Our target is the transcriptional regulatory protein UhpA, from Rhodobacterales.

Here is the target sequence: MKRLLIADDHLMIGSAMVYLLKQLDPSIHTVSVGSAKAALETVAEGKPFDLVLLDYDMPGTNGIKGMGLIHKDHPEQTVGIISGRTEPHLVKAAIAAGAVGWLPKSMSDEPLLHALRMMAAGGQFVPTDVLAELKSNDDRWDLFSEAEQRVAKQLAQGLSDKEIALSLELEPKTIRNHVRNILRKAGAESRTKFALAFHESR

And here is the starting minibinder: MSAEEILEEVGRELIAEGNMEVFYFAARVFFFVQRDGVNDPEEILDIIDDVAREFEFDDESYRELRRRLEERMRR

A model of the two together, with the target as the first chain:
Amino acid sequence: MKRLLIADDHLMIGSAMVYLLKQLDPSIHTVSVGSAKAALETVAEGKPFDLVLLDYDMPGTNGIKGMGLIHKDHPEQTVGIISGRTEPHLVKAAIAAGAVGWLPKSMSDEPLLHALRMMAAGGQFVPTDVLAELKSNDDRWDLFSEAEQRVAKQLAQGLSDKEIALSLELEPKTIRNHVRNILRKAGAESRTKFALAFHESR
Amino acid sequence: MSAEEILEEVGRELIAEGNMEVFYFAARVFFFVQRDGVNDPEEILDIIDDVAREFEFDDESYRELRRRLEERMRR
């Protein structure tokens, strides 16, 4: 990683990052700007950045929206989010929108540099507890066979056995047997409890 | 002045003086003040102690930052 751009509306945060990186790896050139708009303008000036970090909580244009503006004209620009917030739904939204990661502002100095280098190389970085939640959701579908997964996804959305049978062009008896097996494998006492536990969020 | 405003003012002074190690300490305290929504300046002093231990700031930096903050809180 040779060039980093950080956007944060607080002078203290941008200046602290410039100072930190100069102490840890003086070969890194860090540019600090005060807004998502200034970040977009800086990217457009033509010197490439290995990573652009956008603070999530910037007034006007938040970091996810700012990333969208940068990617509109510079779709290959690597962009990550930095924030004091770590709510999993925000982290998931950022990743879905194209961020390479979500960096907590509270990280210690050396782990922070390591995470920045990983993201600059195109590797994904998310907080450990968010990563565990993401893996847990993916792994739960592995409980089911391929045929069962097709039924289970619609069951999780609240469809009736009749609706699922029509959708998959299967007999209602076949769907009822799949639902019984799905509930047993998931340890769910009812289809309502299954839907609450396995609801597919976007 | 709020906790954030005091820290920003002290931070600007430290940058202007070139005292970057104490500035970085103030910036770390600022991160926690923002994260925890601290408005009361008196609560900064508790946060300083925790930050100094967690990020291993030395006693000289601790005393300098604390002195500057206490001076601003006496208004």
């Amino acid at each position: 990683m040779k060039r980093l751009l950080i956007a944060d509306d607080h002078l203290m945060i941008g200046s602290a990052m410039v100072y930190l990186l100069k102490q840890l790896d003086p070969s890194i050139h860090t540019v600090s700007v005060g807004s998502a708009k200034a970040a977009l303008e800086t990217v457009a000036e033509g010197k490439p950045f290995d990573l652009v970090l956008l603070d999530y909580d910037m007034p006007g244009t938040n970091g996810i929206k700012g990333m969208g503006l940068i990617h509109k004209d510079h779709p290959e620009q690597t962009v990550g989010i930095i924030s004091g917030r770590t709510e999993p739904h925000l982290v998931k939204a950022a990743i879905a929108a194209g961020a390479v990661g979500w960096l907590p502002k509270s990280m210690s100095d050396e782990p922070l540099l390591h995470a920045l280098r990983m993201m600059a190389a195109g590797g994904q970085f998310v907080p450990t507890d968010v990563l565990a939640e993401l893996k847990s959701n993916d792994d739960r579908w592995d409980l089911f066979s391929e045929a069962e997964q097709r039924v289970a996804k619609q069951l999780a959305q609240g469809l009736s056995d009749k609706e699922i049978a029509l959708s998959l062009e299967l007999e209602p008896k076949t769907i009822r047997n799949h639902v019984r097996n799905i509930l047993r494998k998931a340890g769910a006492e009812s289809r309502t409890k299954f839907a609450l536990a396995f609801h597919e969020s976007r | 002045m709020s906790a954030e405003e005091i820290l920003e003012e002290v931070g600007r002074e430290l940058i202007a003086e070139g005292n970057m190690e104490v500035f970085y300490f103030a910036a770390r305290v600022f991160f926690f003040v923002q994260r925890d929504g601290v408005n009361d300046p008196e609560e900064i002093l508790d946060i300083i102690d925790d930050v100094a231990r967690e990020f291993e700031f030395d006693d000289e930096s601790y005393r300098e930052l604390r002195r500057r903050l206490e001076e601003r809180m006496r208004r």

Nobody has measured binding here; every structure and effect we discuss comes from computational prediction.

We begin with four swaps in the binder: Glu8Met, Glu21Lys, Gln34His and Phe55His. Together they are predicted to destabilize the complex. In the starting design, our reference, Glu8 rests against the target's Met12 and Phe55 against its Ser108, while the other two only graze the surface. The candidate cannot be placed reliably, so we cannot single out a cause.

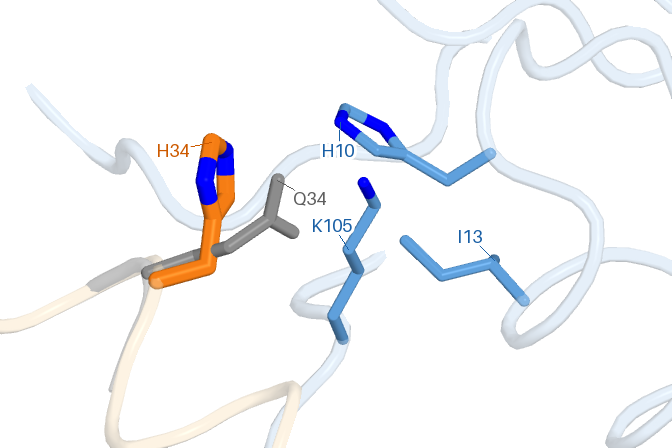
Gln34His, laid onto the earlier pose near the target's His10, Ile13 and Lys105, with the old side chain gray, the new one orange and target residues blue. Only one of the repeated predictions is pictured each time, with dashes for its possible hydrogen bonds; the text counts only contacts that most of the models share.

Next come Ser2Asn, Glu21Lys, Phe23Leu and Phe32Leu, and they are likely an improvement. Leu23 keeps phenylalanine's contact with the target's Met12 and Ser15 but gives up Ala16, as does the binder's Tyr24. Leu32 lets go of the target's Ser106, and the binder's Ile15 now meets the target's Ser15. Lys21 still skims the target's Tyr19, and position 2 stays clear. Smaller side chains may let the helices settle better, though the credit is shared. This becomes the reference.

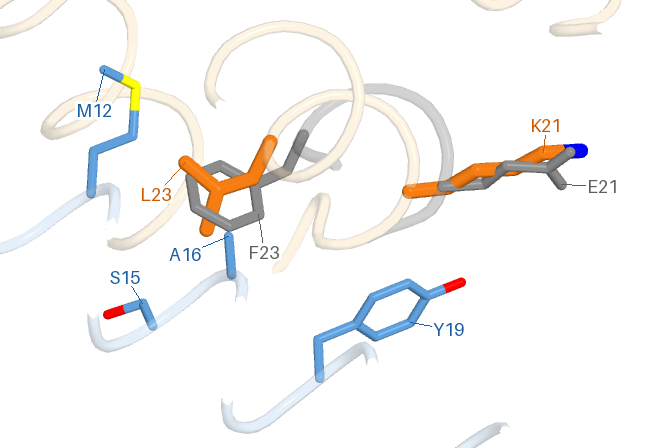
Phe23Leu and Glu21Lys, with the target's Met12, Ser15, Ala16 and Tyr19.

Arg35Gln comes out as affinity-reducing in the prediction. Arginine brushes the target's Gly84, and glutamine brushes its Ser106 instead. Elsewhere, the binder's Arg28 loses a hydrogen bond to the backbone of the target's Lys105, which may matter more than either light contact. We keep arginine.

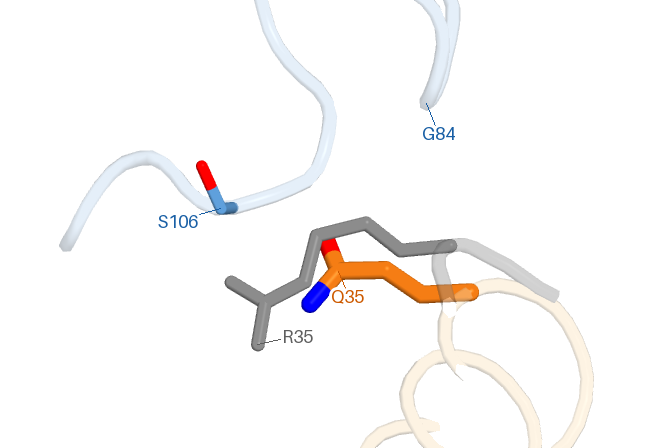
Arg35Gln, with the target's Gly84 and Ser106.

Now take Glu8Ser, Ile15His, Tyr24Leu and Phe30Gln, which are expected to destabilize the complex severely. In the reference, Ile15 lies against the target's Leu11 and Ser15, and Phe30 covers its His10, Met12 and Ile13. Tyr24 meets the target's Tyr19 and Leu20 and hydrogen-bonds to its Asp109. No dependable binding arrangement emerges for the candidate, plausibly because two greasy side chains turn polar just as the tyrosine hydroxyl disappears.

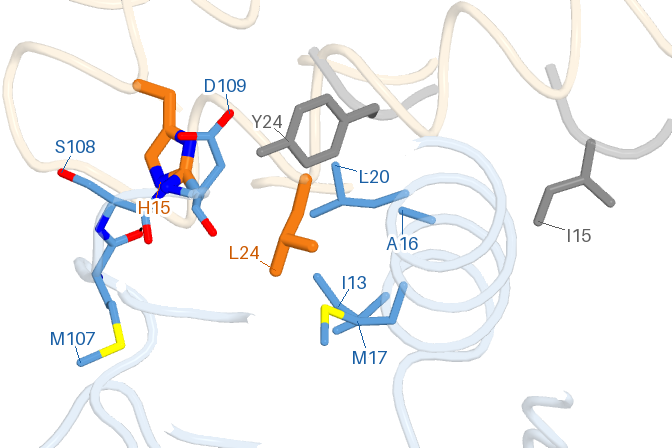
Tyr24Leu and Ile15His, with target residues including Ala16, Leu20 and Asp109.

Phe31Ile, on its own, is likely a step forward. Both side chains sit against the target's Ile13 and Lys105, so the partners alone don't explain the gain. Perhaps a compact, branched hydrocarbon fits between an isoleucine and a lysine's carbon chain more comfortably than a broad ring. We carry Ile31 into the reference.

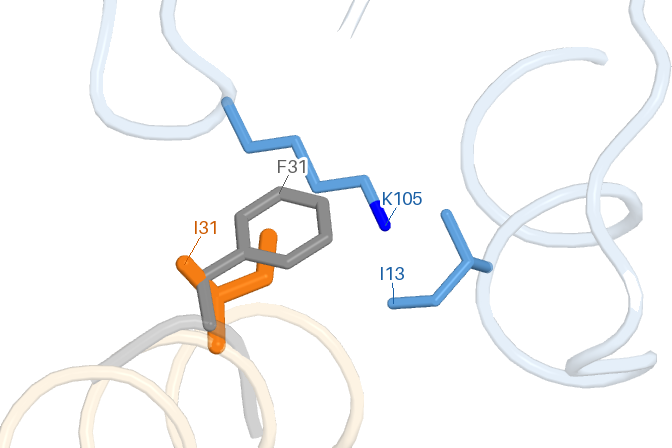
Phe31Ile, with the target's Ile13 and Lys105.

The set Met20Glu, Leu23Tyr, Arg28Lys and Ile31Phe is predicted to be strongly affinity-reducing, and its position on the target is uncertain. Met20 had been lying on the target's Ser15 and Tyr19, where a charge may be unwelcome, and rings return at positions 23 and 31. Arg28 had been forming a salt bridge with the target's Asp109 and hydrogen bonds to the backbone of its Lys105 and Met107. Lysine keeps the charge but probably cannot span those partners. The reference stands.

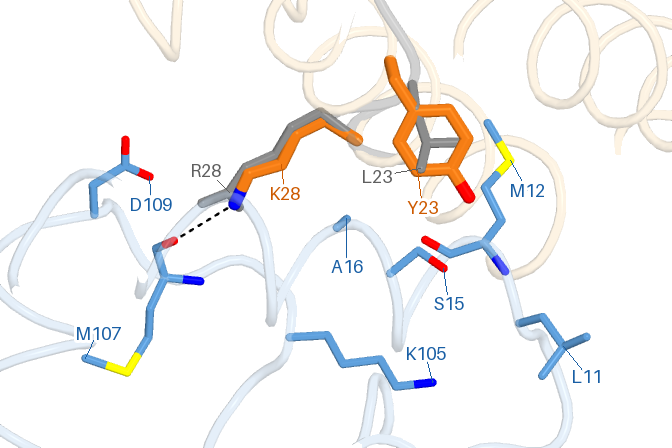
Leu23Tyr and Arg28Lys, with target residues including Met12, Ser15, Lys105, Met107 and Asp109.

With Gln34Arg, the modelled complex is about as stable as before. Glutamine only grazes the target's His10, whereas arginine leans on it and adds a hydrogen bond. Why no gain? Possibly a bond at the edge of the interface just replaces one to water. We stay with glutamine.

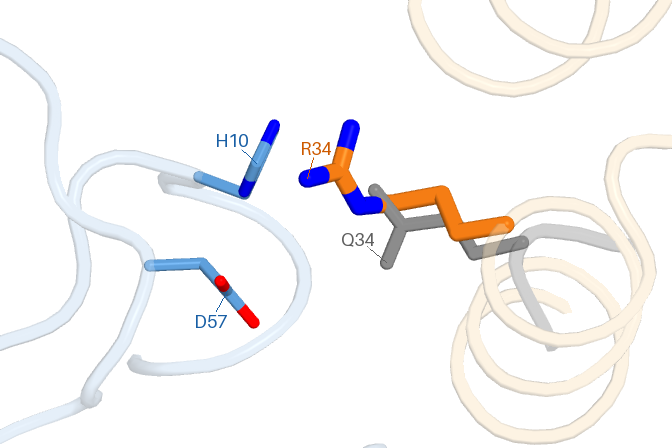
Gln34Arg, with the target's His10 and Asp57.

Ile15Glu, Arg28Lys, Ile31Phe and Ile48Leu together are likely a major setback. Glu15 hydrogen-bonds to the target's Ser15 but loses isoleucine's nonpolar contact with its Leu11. Lys28 keeps the salt bridge to the target's Asp109 and drops the backbone hydrogen bonds. Phe31 trades the target's Ile13 for Ser106, and position 48 stays out of contact. We can't divide the blame, but keeping that salt bridge does not rescue this candidate.

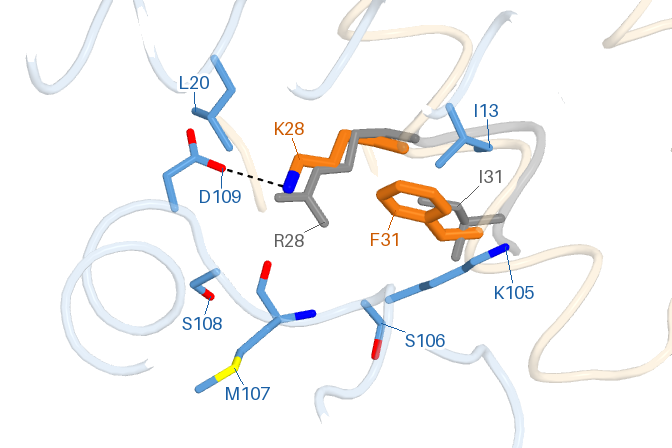
Arg28Lys and Ile31Phe, with target residues including Ile13, Lys105, Ser106, Met107 and Asp109.

We return to Arg35Gln, now alongside Ile31, and it is predicted to be affinity-neutral. Here arginine has no lasting contact, while glutamine settles against the target's Gly84. This time the binder's Arg28 loses nothing, which fits the idea that the earlier penalty was indirect. The reference is unchanged.

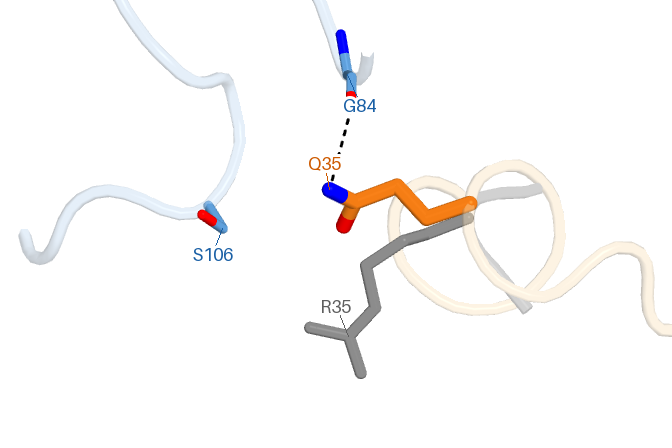
Arg35Gln in the Ile31 background, with the target's Gly84 and Ser106.

Ala27Gln is computed to destabilize the complex substantially. Alanine sits just within reach of the target's Met12, Ile13 and Ala16. Glutamine presses against them all, and the neighboring binder residue, Arg28, loses its salt bridge to the target's Asp109. My reading is that there is little room here, and added bulk props the surfaces apart. Alanine stays.

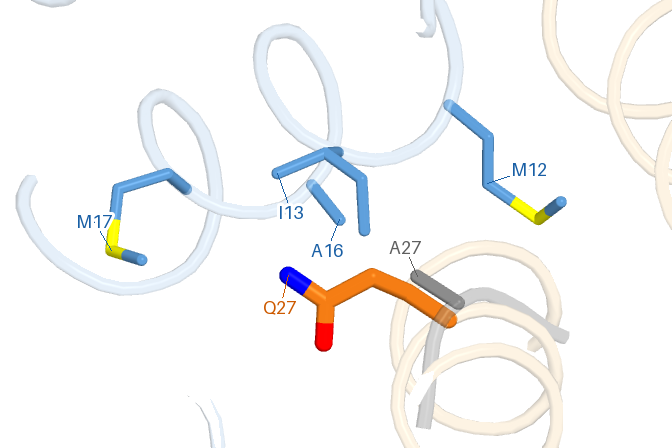
Ala27Gln, with the target's Met12, Ile13, Ala16 and Met17.

Consider Glu8Arg, Leu23Ala, Tyr24Phe and Phe30Ser. They are likely a large step backward, and the candidate finds no trustworthy placement. Shrinking positions 23 and 30 removes much of the cover over the target's Met12, and Phe24 has no hydroxyl to offer its Asp109. Any of these could matter, as could reversing the charge at the lightly engaged position 8.

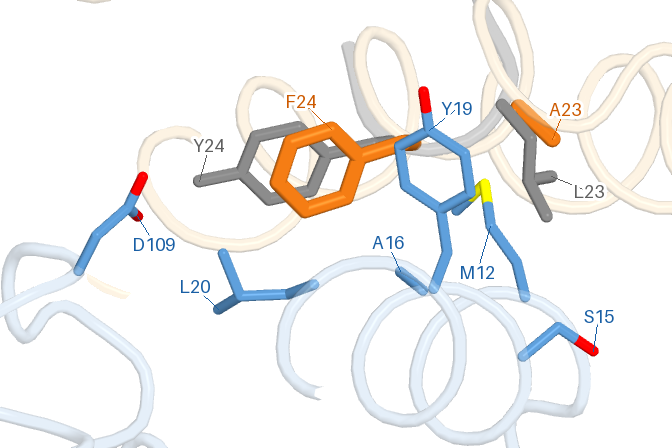
Tyr24Phe and Leu23Ala, with target residues including Met12, Ser15, Tyr19 and Asp109.

For Leu7Phe, Ala26Val, Ala27Lys and Phe30Ile, the prediction is a steep loss of affinity, again without a credible docked structure. Leu7, Ala26 and Ala27 all skim the target's Met12, and all grow larger, while the ring that covered its His10, Met12 and Ile13 is gone. Crowding is a reasonable guess, especially given what glutamine does at position 27.

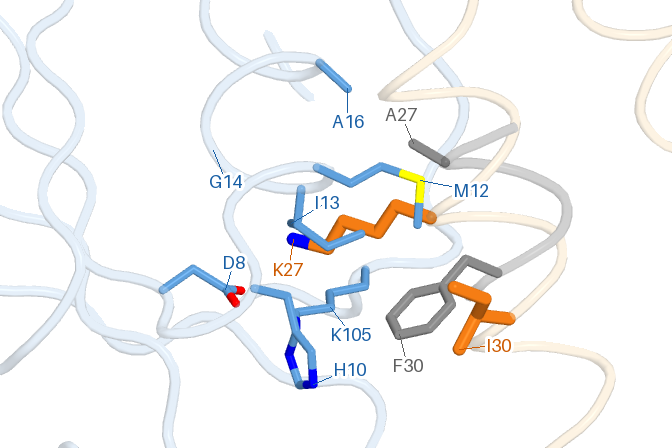
Ala27Lys and Phe30Ile, laid onto the earlier pose, with target residues including His10, Met12, Ile13 and Ala16.

Leu7Phe, Lys21Arg, Arg28Leu and Ile31Asn are expected to leave the complex much less stable. Phe7 makes fuller contact with the target's Met12, and Arg21 skims its Tyr19 as lysine did. But Leu28 can form neither a salt bridge nor side-chain hydrogen bonds, and it disengages. Polar Asn31 keeps the target's Lys105 and loses its Ile13. The binder shifts, probably because these two anchors are weakened together.

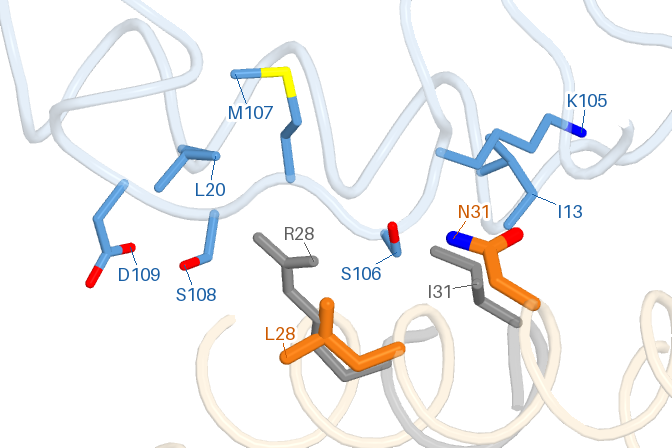
Arg28Leu and Ile31Asn, with target residues including Ile13, Lys105, Met107 and Asp109.

Next we try Leu7Ile, Glu8His, Lys21Trp and Gln34Leu, which are likely a serious setback. The original residues make only glancing contact, with the target's His10, Met12 or Tyr19, yet the candidate cannot be positioned with any assurance. Those light contacts don't explain so large a drop.

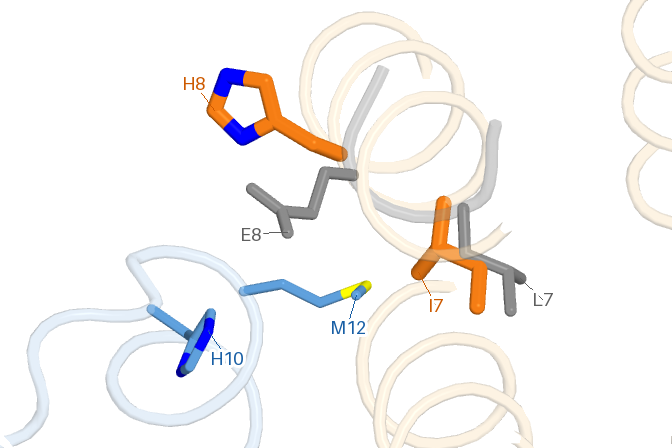
Glu8His and Leu7Ile, laid onto the earlier pose, with the target's His10 and Met12.

Ala27Ile registers as sharply affinity-reducing in the prediction. A greasy side chain might seem suited to the target's Met12, Ile13 and Ala16, but no well-defined complex results. Since polar glutamine and nonpolar isoleucine each fare badly as single swaps, size looks like the problem. We keep alanine.

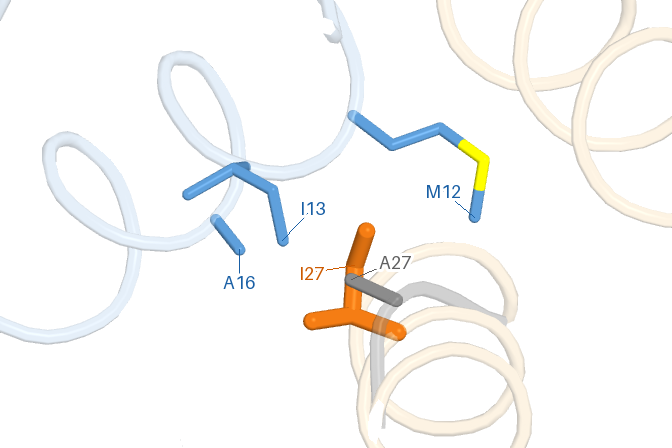
Ala27Ile, with the target's Met12, Ile13 and Ala16.

Leu23Ala, Arg28Asn, Gln34Arg and Phe55Gln are predicted to destabilize the complex greatly. Ala23 loses the target's Ser15 and hardly reaches its Met12. Asn28 loses all of arginine's bonds, and Gln55 gives up a faint contact with the target's Asp109. There are gains: Arg34 again bonds to the target's His10, the binder's Tyr24 meets the target's Ala16, and the binder's Ala27 closes on the target's Met12. They apparently cannot make up for the losses.

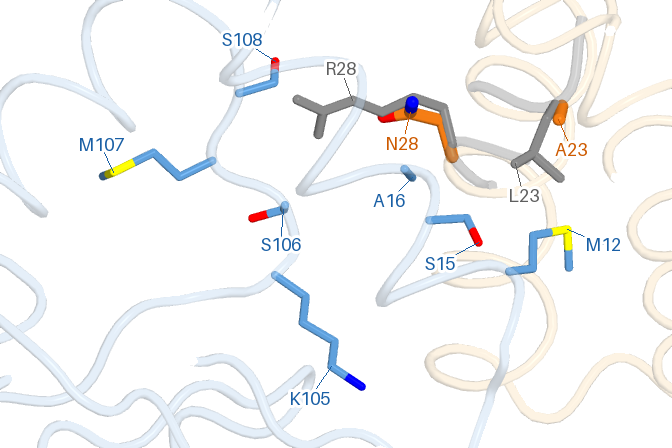
Arg28Asn and Leu23Ala, with target residues including Met12, Ser15, Lys105 and Met107.

Our best design, then, carries Ser2Asn, Glu21Lys, Phe23Leu, Phe31Ile and Phe32Leu. It is predicted to bind far better than the start, with a confidently modelled interface.

Here is its sequence: MNAEEILEEVGRELIAEGNMKVLYFAARVFILVQRDGVNDPEEILDIIDDVAREFEFDDESYRELRRRLEERMRR

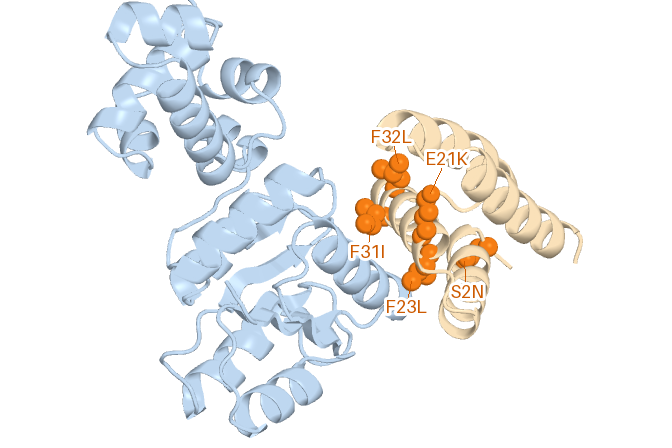
The whole final complex, with the target pale blue, the binder pale orange and the side chains that differ from the start as orange spheres.

So what does this target want? The predictions favor a largely nonpolar face laid along its helix from Leu11 to Leu20. On the binder, Ile15, Met20 and Leu23 supply medium-sized hydrophobic side chains, and Phe30 spreads a ring over the target's His10, Met12 and Ile13. The evidence for these comes from contacts and combined swaps. Single swaps support two firmer preferences: isoleucine over phenylalanine at binder position 31, and a small residue, alanine, at 27.

The predictions also favor two polar anchors on the target's Asp109. The binder's Tyr24 combines a hydrogen bond there with ring contact to the target's Tyr19 and Leu20, and its Arg28 adds a salt bridge while reaching the backbone of the target's Lys105 and Met107. Every candidate replacing either does much worse, though always with other swaps present.

Extra contacts at binder positions 34 and 35 bring no computed benefit. What the predictions tell us to avoid is adding bulk at 27, making the hydrophobic face polar, and giving up the tyrosine hydroxyl or the arginine's reach.